# Side-chain changes in a nanobody against ribosomal protein uL23

The nanobody covered a surface of bacterial large ribosomal subunit protein uL23 formed by the N-terminal segment, the strand that follows it, the end of a central helix and residues near the C-terminus. This surface combined aromatic and aliphatic side chains with both acidic and basic ones. All structures and binding outcomes described here were computed, and none was measured.

Target sequence: MRPVHEIIHRAVVTEKSVMERAHSRYAFEVASDASKPVIRQAVEDFFKVNVVSVRTIKVPEKKRRFGRYPGKKPVWKKAIVTLKEGQKIEMLEAE

Starting nanobody sequence: QVQLVESGGGMVQPGGSLRLSCAASGFTHPALVLSWVRRAPGKGPEWVSDIIVGVDKLYYADSVKGRFTISRDNAKNTLYLQMNSLKPEDTALYYCVKWYFARLELRESWGQGTQVTVSS

Structure prediction before any mutation:
Amino acid sequence: MRPVHEIIHRAVVTEKSVMERAHSRYAFEVASDASKPVIRQAVEDFFKVNVVSVRTIKVPEKKRRFGRYPGKKPVWKKAIVTLKEGQKIEMLEAE
Amino acid sequence: QVQLVESGGGMVQPGGSLRLSCAASGFTHPALVLSWVRRAPGKGPEWVSDIIVGVDKLYYADSVKGRFTISRDNAKNTLYLQMNSLKPEDTALYYCVKWYFARLELRESWGQGTQVTVSS
């Protein structure tokens, strides 16, 4: 039905929380209409990990207050995925 | 550079069969998903089938279930699409697509496509 590659768009990493997130929590930009069970399954399949929980957040795009900014990013969904303790997604660190 | 080269297209009568191949070369990133996508004349891209490389899970669009089979040859880095019971609606340019993570972003590489024409 829905192609699994359309669920996870990119990884999102914040500056100072990387150490803690590298141990258990990862943030992704996901399809805006993806449900938590769909996101969980996609992450588990792509990265061969066990997902303990999924949180989702709709992120509004507000860029006009920063002057002229080429392009705009529409509203997008952020998923924060917590892995089973001790698991990591090492593929996201590869070049 | 990743290069994907499709082959195996052609003209076939309704009810016939074709087997598409996609040879991949120049890999710098492991594939997470390998896909077939098709583009009929005057239409946008339509997803056909996925294989999730890590877990060998196969997925099909409803319009091709039971008629098409995706597979890969692990030793040759070659993706296949066996198409049976072809219909005129299956006429399209068929693309092989590789999905992979680079620089924290899911990216896609497309081949040039191979034409499949199903006509009476």

Numbering is sequential along each chain and follows no antibody scheme. Every change was made in the nanobody, and each mutant was built on and compared with the current lead, initially the starting design.

## Phe101Arg

Phe101 in CDR3 lay against target residues Ile8, Arg10, Phe47 and Leu92. The prediction for Phe101Arg was that binding went down, and the starting design was kept. The mutant could not be placed reliably on the target, probably because a positive charge suits neither the hydrophobic patch nor the neighboring target Arg10.

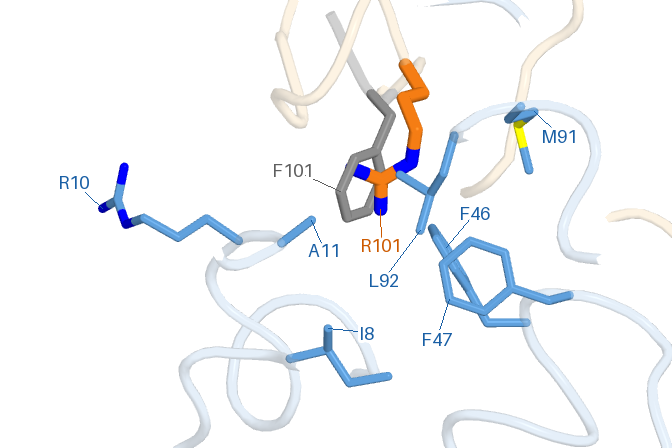
Phe101Arg, with the old side chain in gray, the new one in orange and target residues, including Ile8, Arg10, Phe47 and Leu92, in blue. Dashes in these pictures mark polar contacts in a single prediction; a bond that most other predictions lack is treated as absent in the text.

## Ile52Val and Glu108Asp

Ile52 in CDR2 touched target Val4 and Asp45, whereas Glu108 in CDR3 had no consistent partner. The pair appeared beneficial to predicted binding, and this mutant became the current lead. Val52 met target Asp45 and Phe46. Nanobody Leu32 also reached target Phe46, while Val33 and Asp50 engaged target Val4. The smaller side chain may have let its neighbors settle closer, although neither change was tested alone.

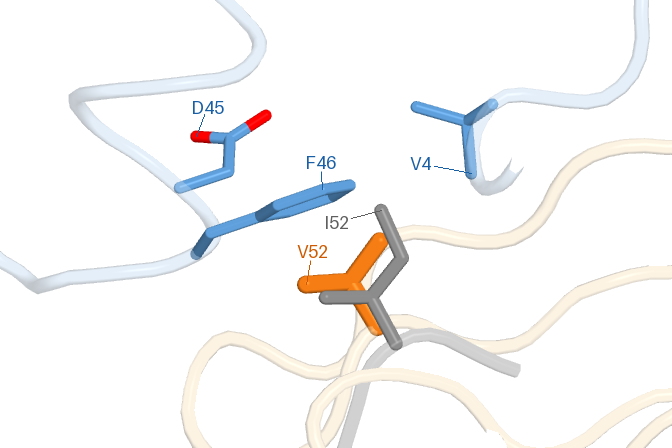
Ile52Val with target Val4, Asp45 and Phe46.

## Lys57Arg

Lys57 in CDR2 rested against target Asp45 and formed a salt bridge with it. Predicted affinity after Lys57Arg was greatly improved, and the change was carried forward. Arginine made the same contacts, so these alone did not explain the gain. Its flat guanidinium group may pair with the carboxylate in a better geometry than the lysine amine does.

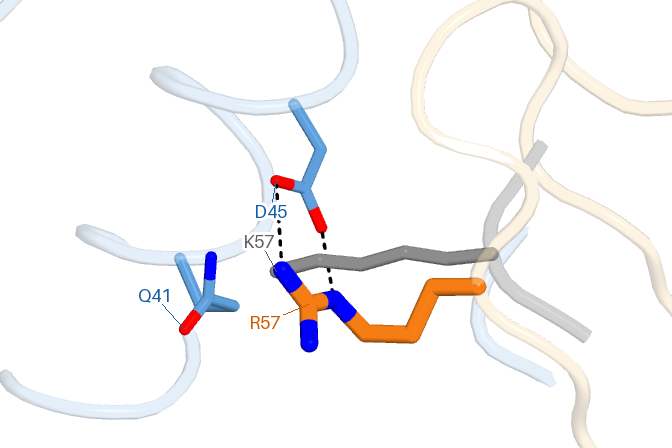
Lys57Arg with target Gln41 and Asp45.

## Arg57Lys and Trp99Tyr

Arg57 was paired with target Asp45, and Trp99 in CDR3 leaned on target His5. With Arg57Lys and Trp99Tyr together, computed binding went sharply down, and neither was kept. Lys57 retained the salt bridge, and Tyr99 added a hydrogen bond while staying against target His5. Undoing the favorable arginine could account for the loss, which left the effect of the tyrosine unresolved.

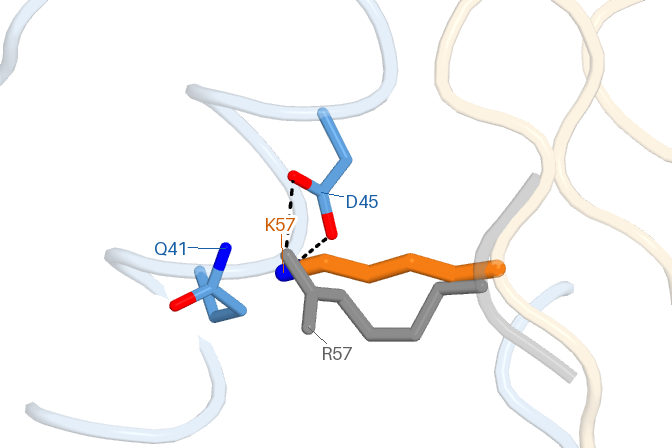
Arg57Lys with target Gln41 and Asp45.

## Arg103Asp

Arg103 in CDR3 only grazed target Glu95. Arg103Asp appeared inconsequential for modelled binding and was not adopted. The aspartate found no lasting partner. Elsewhere, nanobody Val55 gained contact with target Lys48, and Glu105 lost its packing against target Arg10. Tolerance of a charge reversal suggested that position 103 contributed little.

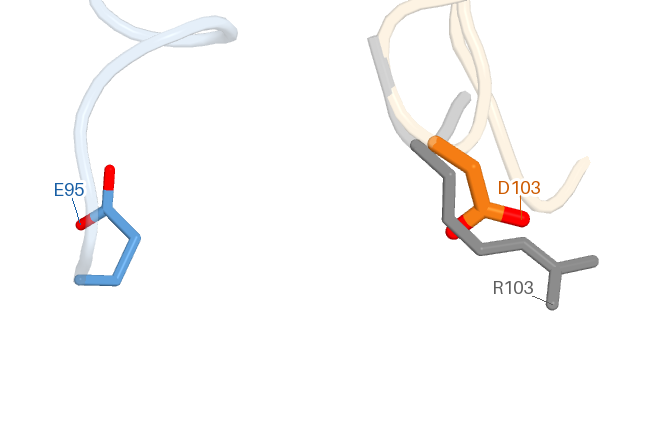
Arg103Asp with target Glu95.

## Leu32Tyr

Leu32 in CDR1 sat against target Met91. Expected affinity after Leu32Tyr was reduced, so leucine stayed. The tyrosine left Met91, touched target Phe46 and hydrogen-bonded to the backbone of target Val4. Nanobody Val33 and Val52 both lost contact with Phe46, suggesting that the larger ring made its own contacts at the expense of the surrounding packing.

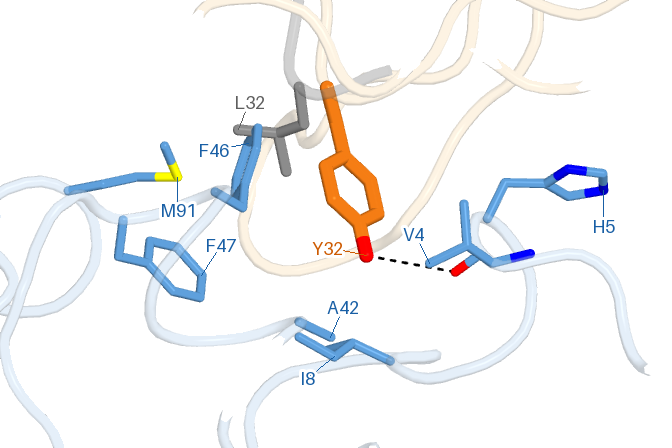
Leu32Tyr with target residues including Val4, Phe46, Phe47 and Met91.

## Pro30Tyr

Pro30 in CDR1 made only marginal contact with target Met91. The call for Pro30Tyr was a large drop in predicted binding, and the change was discarded. Tyr30 did not engage the target consistently, and nanobody Leu32 lost its contact with Met91. Proline restricts the backbone and may have held the loop in a shape that presented Leu32.

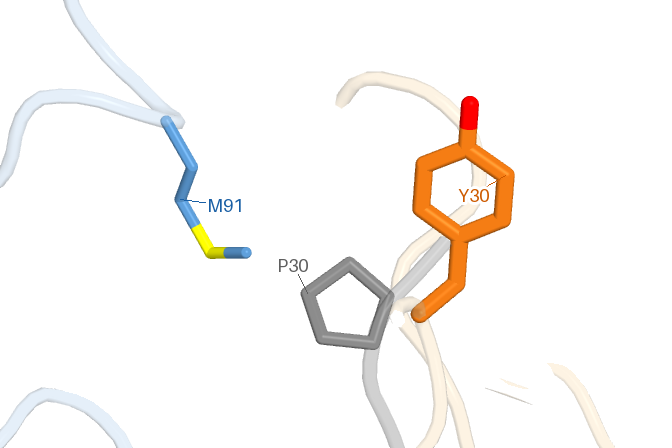
Pro30Tyr with target Met91.

## Arg103Asn

Arg103, at the edge of contact with target Glu95, was replaced by a neutral amide. Arg103Asn appeared to make little difference to computed binding, and the current lead stood. Asn103 had no stable partner, and nanobody Val55 again reached target Lys48. As with aspartate, the result pointed to a peripheral position.

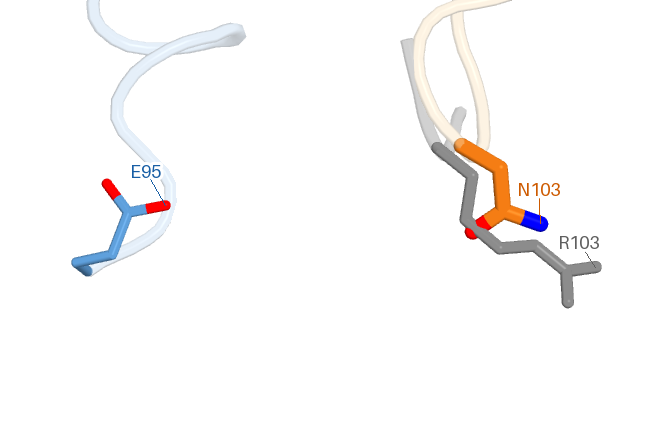
Arg103Asn with target Glu95.

## Trp99His and Arg103Asp

Trp99 lay against target His5, and Arg103 brushed target Glu95. Predicted affinity after Trp99His with Arg103Asp was essentially unchanged, and the pair was not carried forward. His99 kept the contact with target His5, which nanobody Leu106 also touched, while Asp103 remained free. Since Arg103Asp had been neutral alone, the smaller ring seemed adequate at position 99.

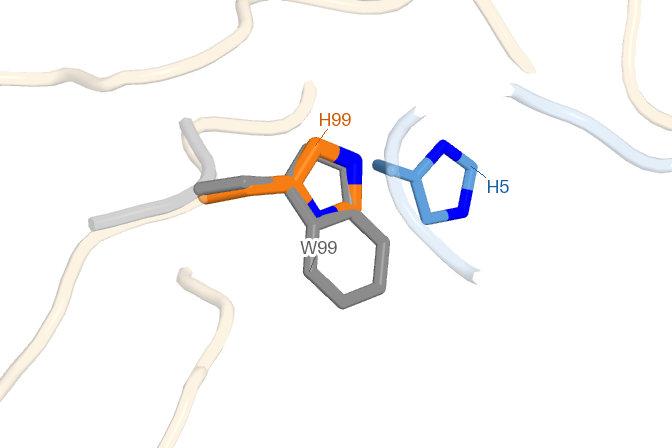
Trp99His with target His5.

## Leu32Tyr and Gly54Asp

Leu32 contacted target Met91, and Gly54 in CDR2 lightly touched target Lys48. With Leu32Tyr and Gly54Asp, modelled binding went down, and both were dropped. Tyr32 met target Phe46, Phe47 and Met91, and Asp54 formed a salt bridge with Lys48, but nanobody Phe101 lost target Arg10 and Leu92. The tyrosine had been unfavorable alone, and the added charge pair apparently did not make up for it.

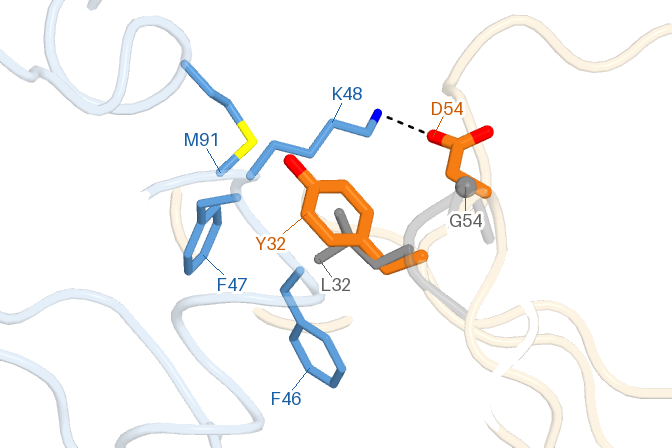
Leu32Tyr and Gly54Asp with target Phe46, Phe47, Lys48 and Met91.

## Ser35Tyr

Ser35 in CDR1 was just within reach of target His5. Ser35Tyr appeared strongly detrimental to predicted binding and was rejected. No dependable model of the complex emerged. A likely reason was lack of room for a large ring near His5, which other nanobody side chains already surrounded.

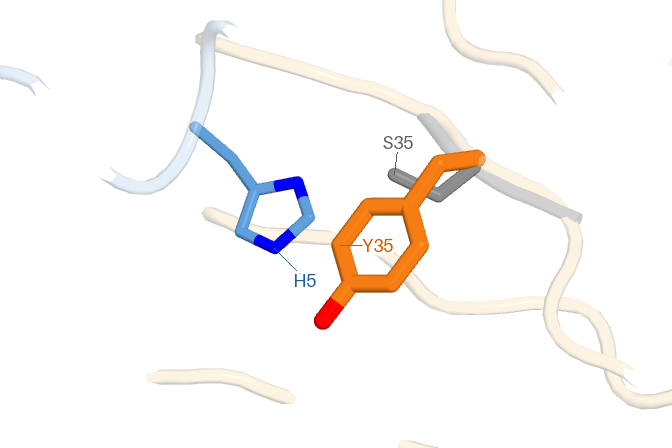
Ser35Tyr, laid onto the pose of the earlier design, with target His5.

## Tyr59Gln

Tyr59 in CDR2 rested on target Val4. Computed affinity after Tyr59Gln was greatly reduced, and tyrosine was retained. The glutamine exchanged that contact for a hydrogen bond to the backbone of target Arg2. Nanobody Asp50 lost its packing against Val4 and its hydrogen bond to the target His5 backbone, and Val33 also lost His5. The tyrosine may therefore have helped position the target's N-terminal segment.

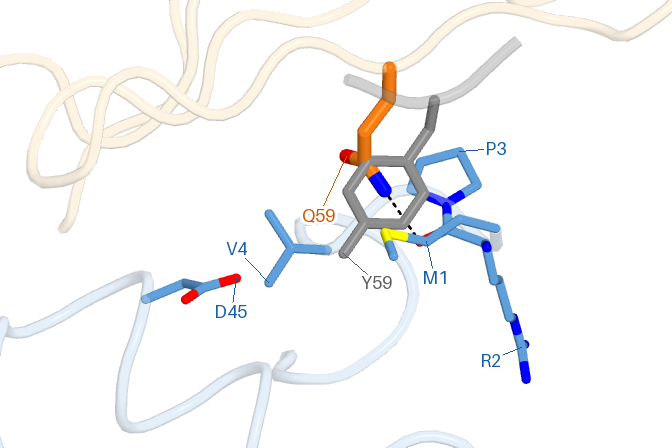
Tyr59Gln with target Met1, Arg2, Pro3, Val4 and Asp45.

## Leu104Trp

Leu104 in CDR3 touched target Ala11, Val13 and Leu92, and its backbone hydrogen-bonded to that of Ala11. The prediction for Leu104Trp was that binding stayed flat, so leucine remained. Tryptophan traded Leu92 for target Glu95 and preserved the rest. The backbone pairing may have mattered more than the size of the hydrophobic side chain.

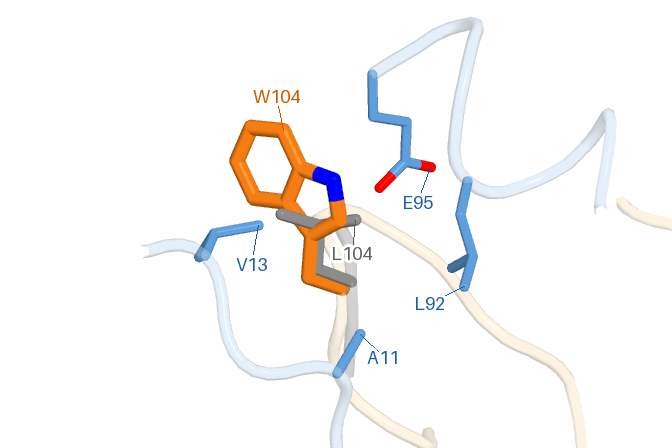
Leu104Trp with target Ala11, Val13, Leu92 and Glu95.

## Tyr59Trp

Tyr59, in contact with target Val4, was exchanged for a larger aromatic residue. Tyr59Trp appeared highly detrimental to modelled binding and was not kept. The indole lay along target Met1, Arg2 and Pro3, with a hydrogen bond to the Met1 backbone. As with glutamine, the Val4 contact disappeared and nanobody Val33 and Asp50 lost interactions with target His5. The position seemed to need the particular fit of tyrosine.

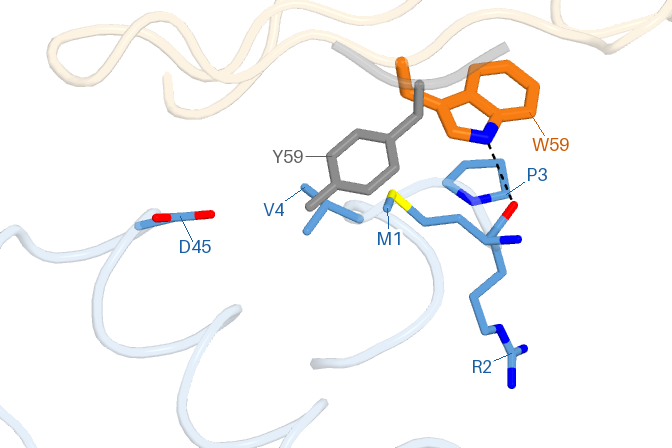
Tyr59Trp with target Met1, Arg2, Pro3, Val4 and Asp45.

## Asp50Gly

Asp50 in CDR2 nestled against target Val4 and His5, hydrogen-bonding to both backbones and to the histidine side chain. Expected affinity after Asp50Gly was much reduced, and aspartate stayed. The mutant had no well-defined binding position. A carboxylate can satisfy exposed backbone amides at the start of a helix, and glycine probably removed such an anchor.

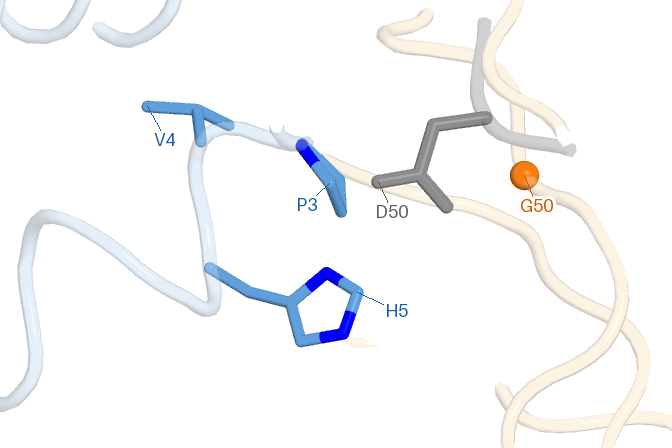
Asp50Gly with target Pro3, Val4 and His5.

## Phe101Met

In the current lead, Phe101 touched target Ile8, Arg10, Phe47, Met91 and Leu92. With Phe101Met, predicted binding went up, and the mutant became the current lead. Met101 retained only Phe47 and Met91, while nanobody Arg57 gained target Gln41. These contacts did not readily explain the gain, but a flexible, uncharged side chain may have fitted the hydrophobic patch with less strain.

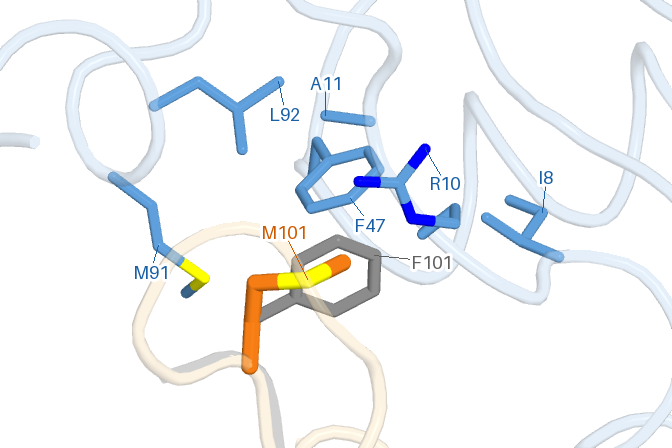
Phe101Met with target residues including Ile8, Arg10, Phe47, Met91 and Leu92.

## Asp50His and Glu105Trp

Asp50 held hydrogen bonds to target Val4 and His5, and Glu105 in CDR3 formed a salt bridge with target Arg10. Together, Asp50His and Glu105Trp appeared severely detrimental to computed binding and were discarded. The complex could not be modelled with confidence. Given the glycine result, losing Asp50 may have been enough, and the share due to Glu105Trp remained unknown.

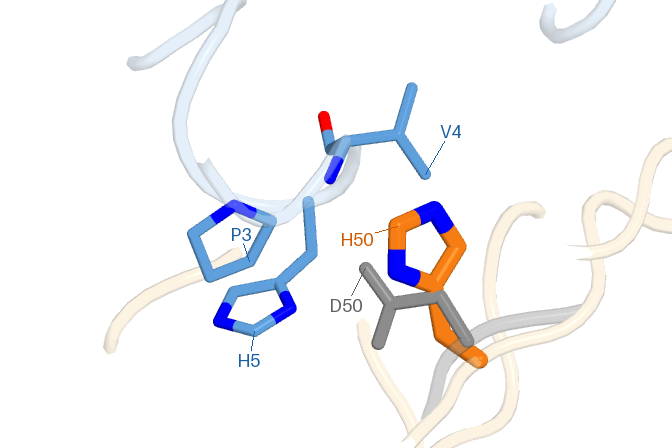
Asp50His, laid onto the pose of the earlier design, with target Pro3, Val4 and His5.

## Val55Asn

Val55 in CDR2 lay against target Asp45 and Lys48. Predicted affinity after Val55Asn was sharply reduced, and valine was kept. Asparagine replaced that packing with a hydrogen bond to Asp45. Nanobody Val52 lost target Phe46, and Asp50 lost its packing against target His5. The new bond probably did not repay the cost of stripping water from a polar group.

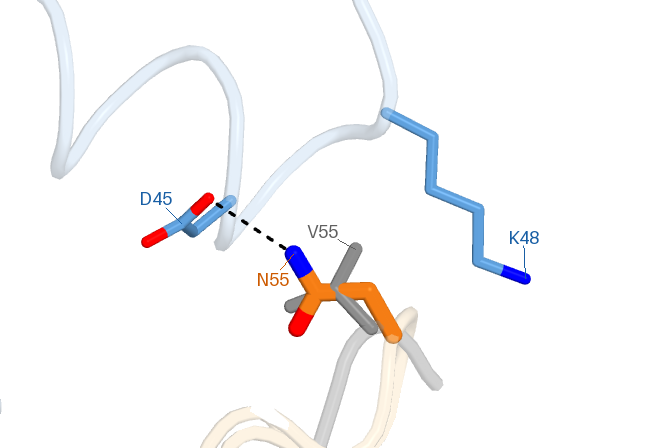
Val55Asn with target Asp45 and Lys48.

## Val55Lys

Val55, next to target Asp45 and Lys48, was replaced by a long, positively charged residue. The call for Val55Lys was a steep fall in modelled binding, and the current lead stood. Lysine touched the same residues without forming a salt bridge, and nanobody Asp50 again lost its packing against target His5. Repulsion from Lys48 may have contributed, but both mutants at this position suggested a preference for a compact, nonpolar side chain.

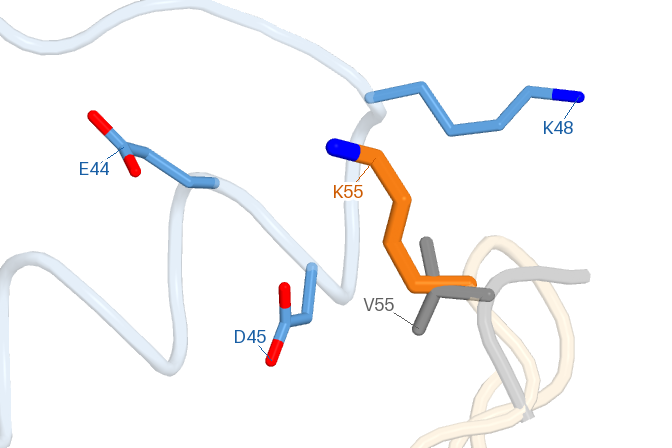
Val55Lys with target Glu44, Asp45 and Lys48.

## Ile52Val, Lys57Arg, Phe101Met and Glu108Asp combined

The best design of the series carried these four changes. It was predicted to bind far better than the starting design, and its interface was modelled with confidence.

Final nanobody sequence: QVQLVESGGGMVQPGGSLRLSCAASGFTHPALVLSWVRRAPGKGPEWVSDIVVGVDRLYYADSVKGRFTISRDNAKNTLYLQMNSLKPEDTALYYCVKWYMARLELRDSWGQGTQVTVSS

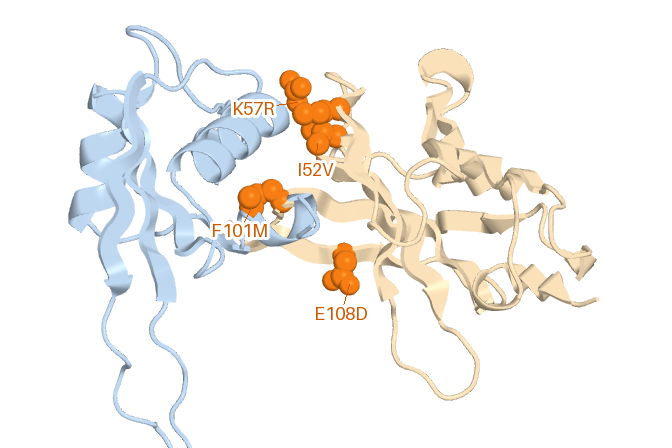
The whole final complex, with the target in pale blue, the nanobody in pale orange and the side chains that differ from the start as orange spheres.

At the target's N-terminal segment, the predictions favored a nanobody with Asp50 hydrogen-bonded to target Val4 and His5, and Tyr59 against Val4. Nanobody Val33, Trp47 and Trp99 enclosed His5, with histidine also acceptable at 99. At the central helix, they favored arginine over lysine at 57 opposite target Asp45, a compact nonpolar residue at 55, and valine at 52, the last tested only with Glu108Asp.

The target's hydrophobic patch of Phe46, Phe47 and Met91 was best served by nanobody Leu32 and Met101. Along the target strand, nanobody Leu104 and Leu106 supplied backbone hydrogen bonds, and Glu105 paired with target Arg10. Position 104 also accepted tryptophan, and 103 tolerated positive, neutral and negative side chains.

The predictions argued against replacing Asp50 or Tyr59, placing tyrosine at 30, 32 or 35, putting a polar or positive residue at 55, and putting arginine at 101. They generally favored preserving the existing fit over adding a hydrogen bond or salt bridge in a mutant that disturbed it.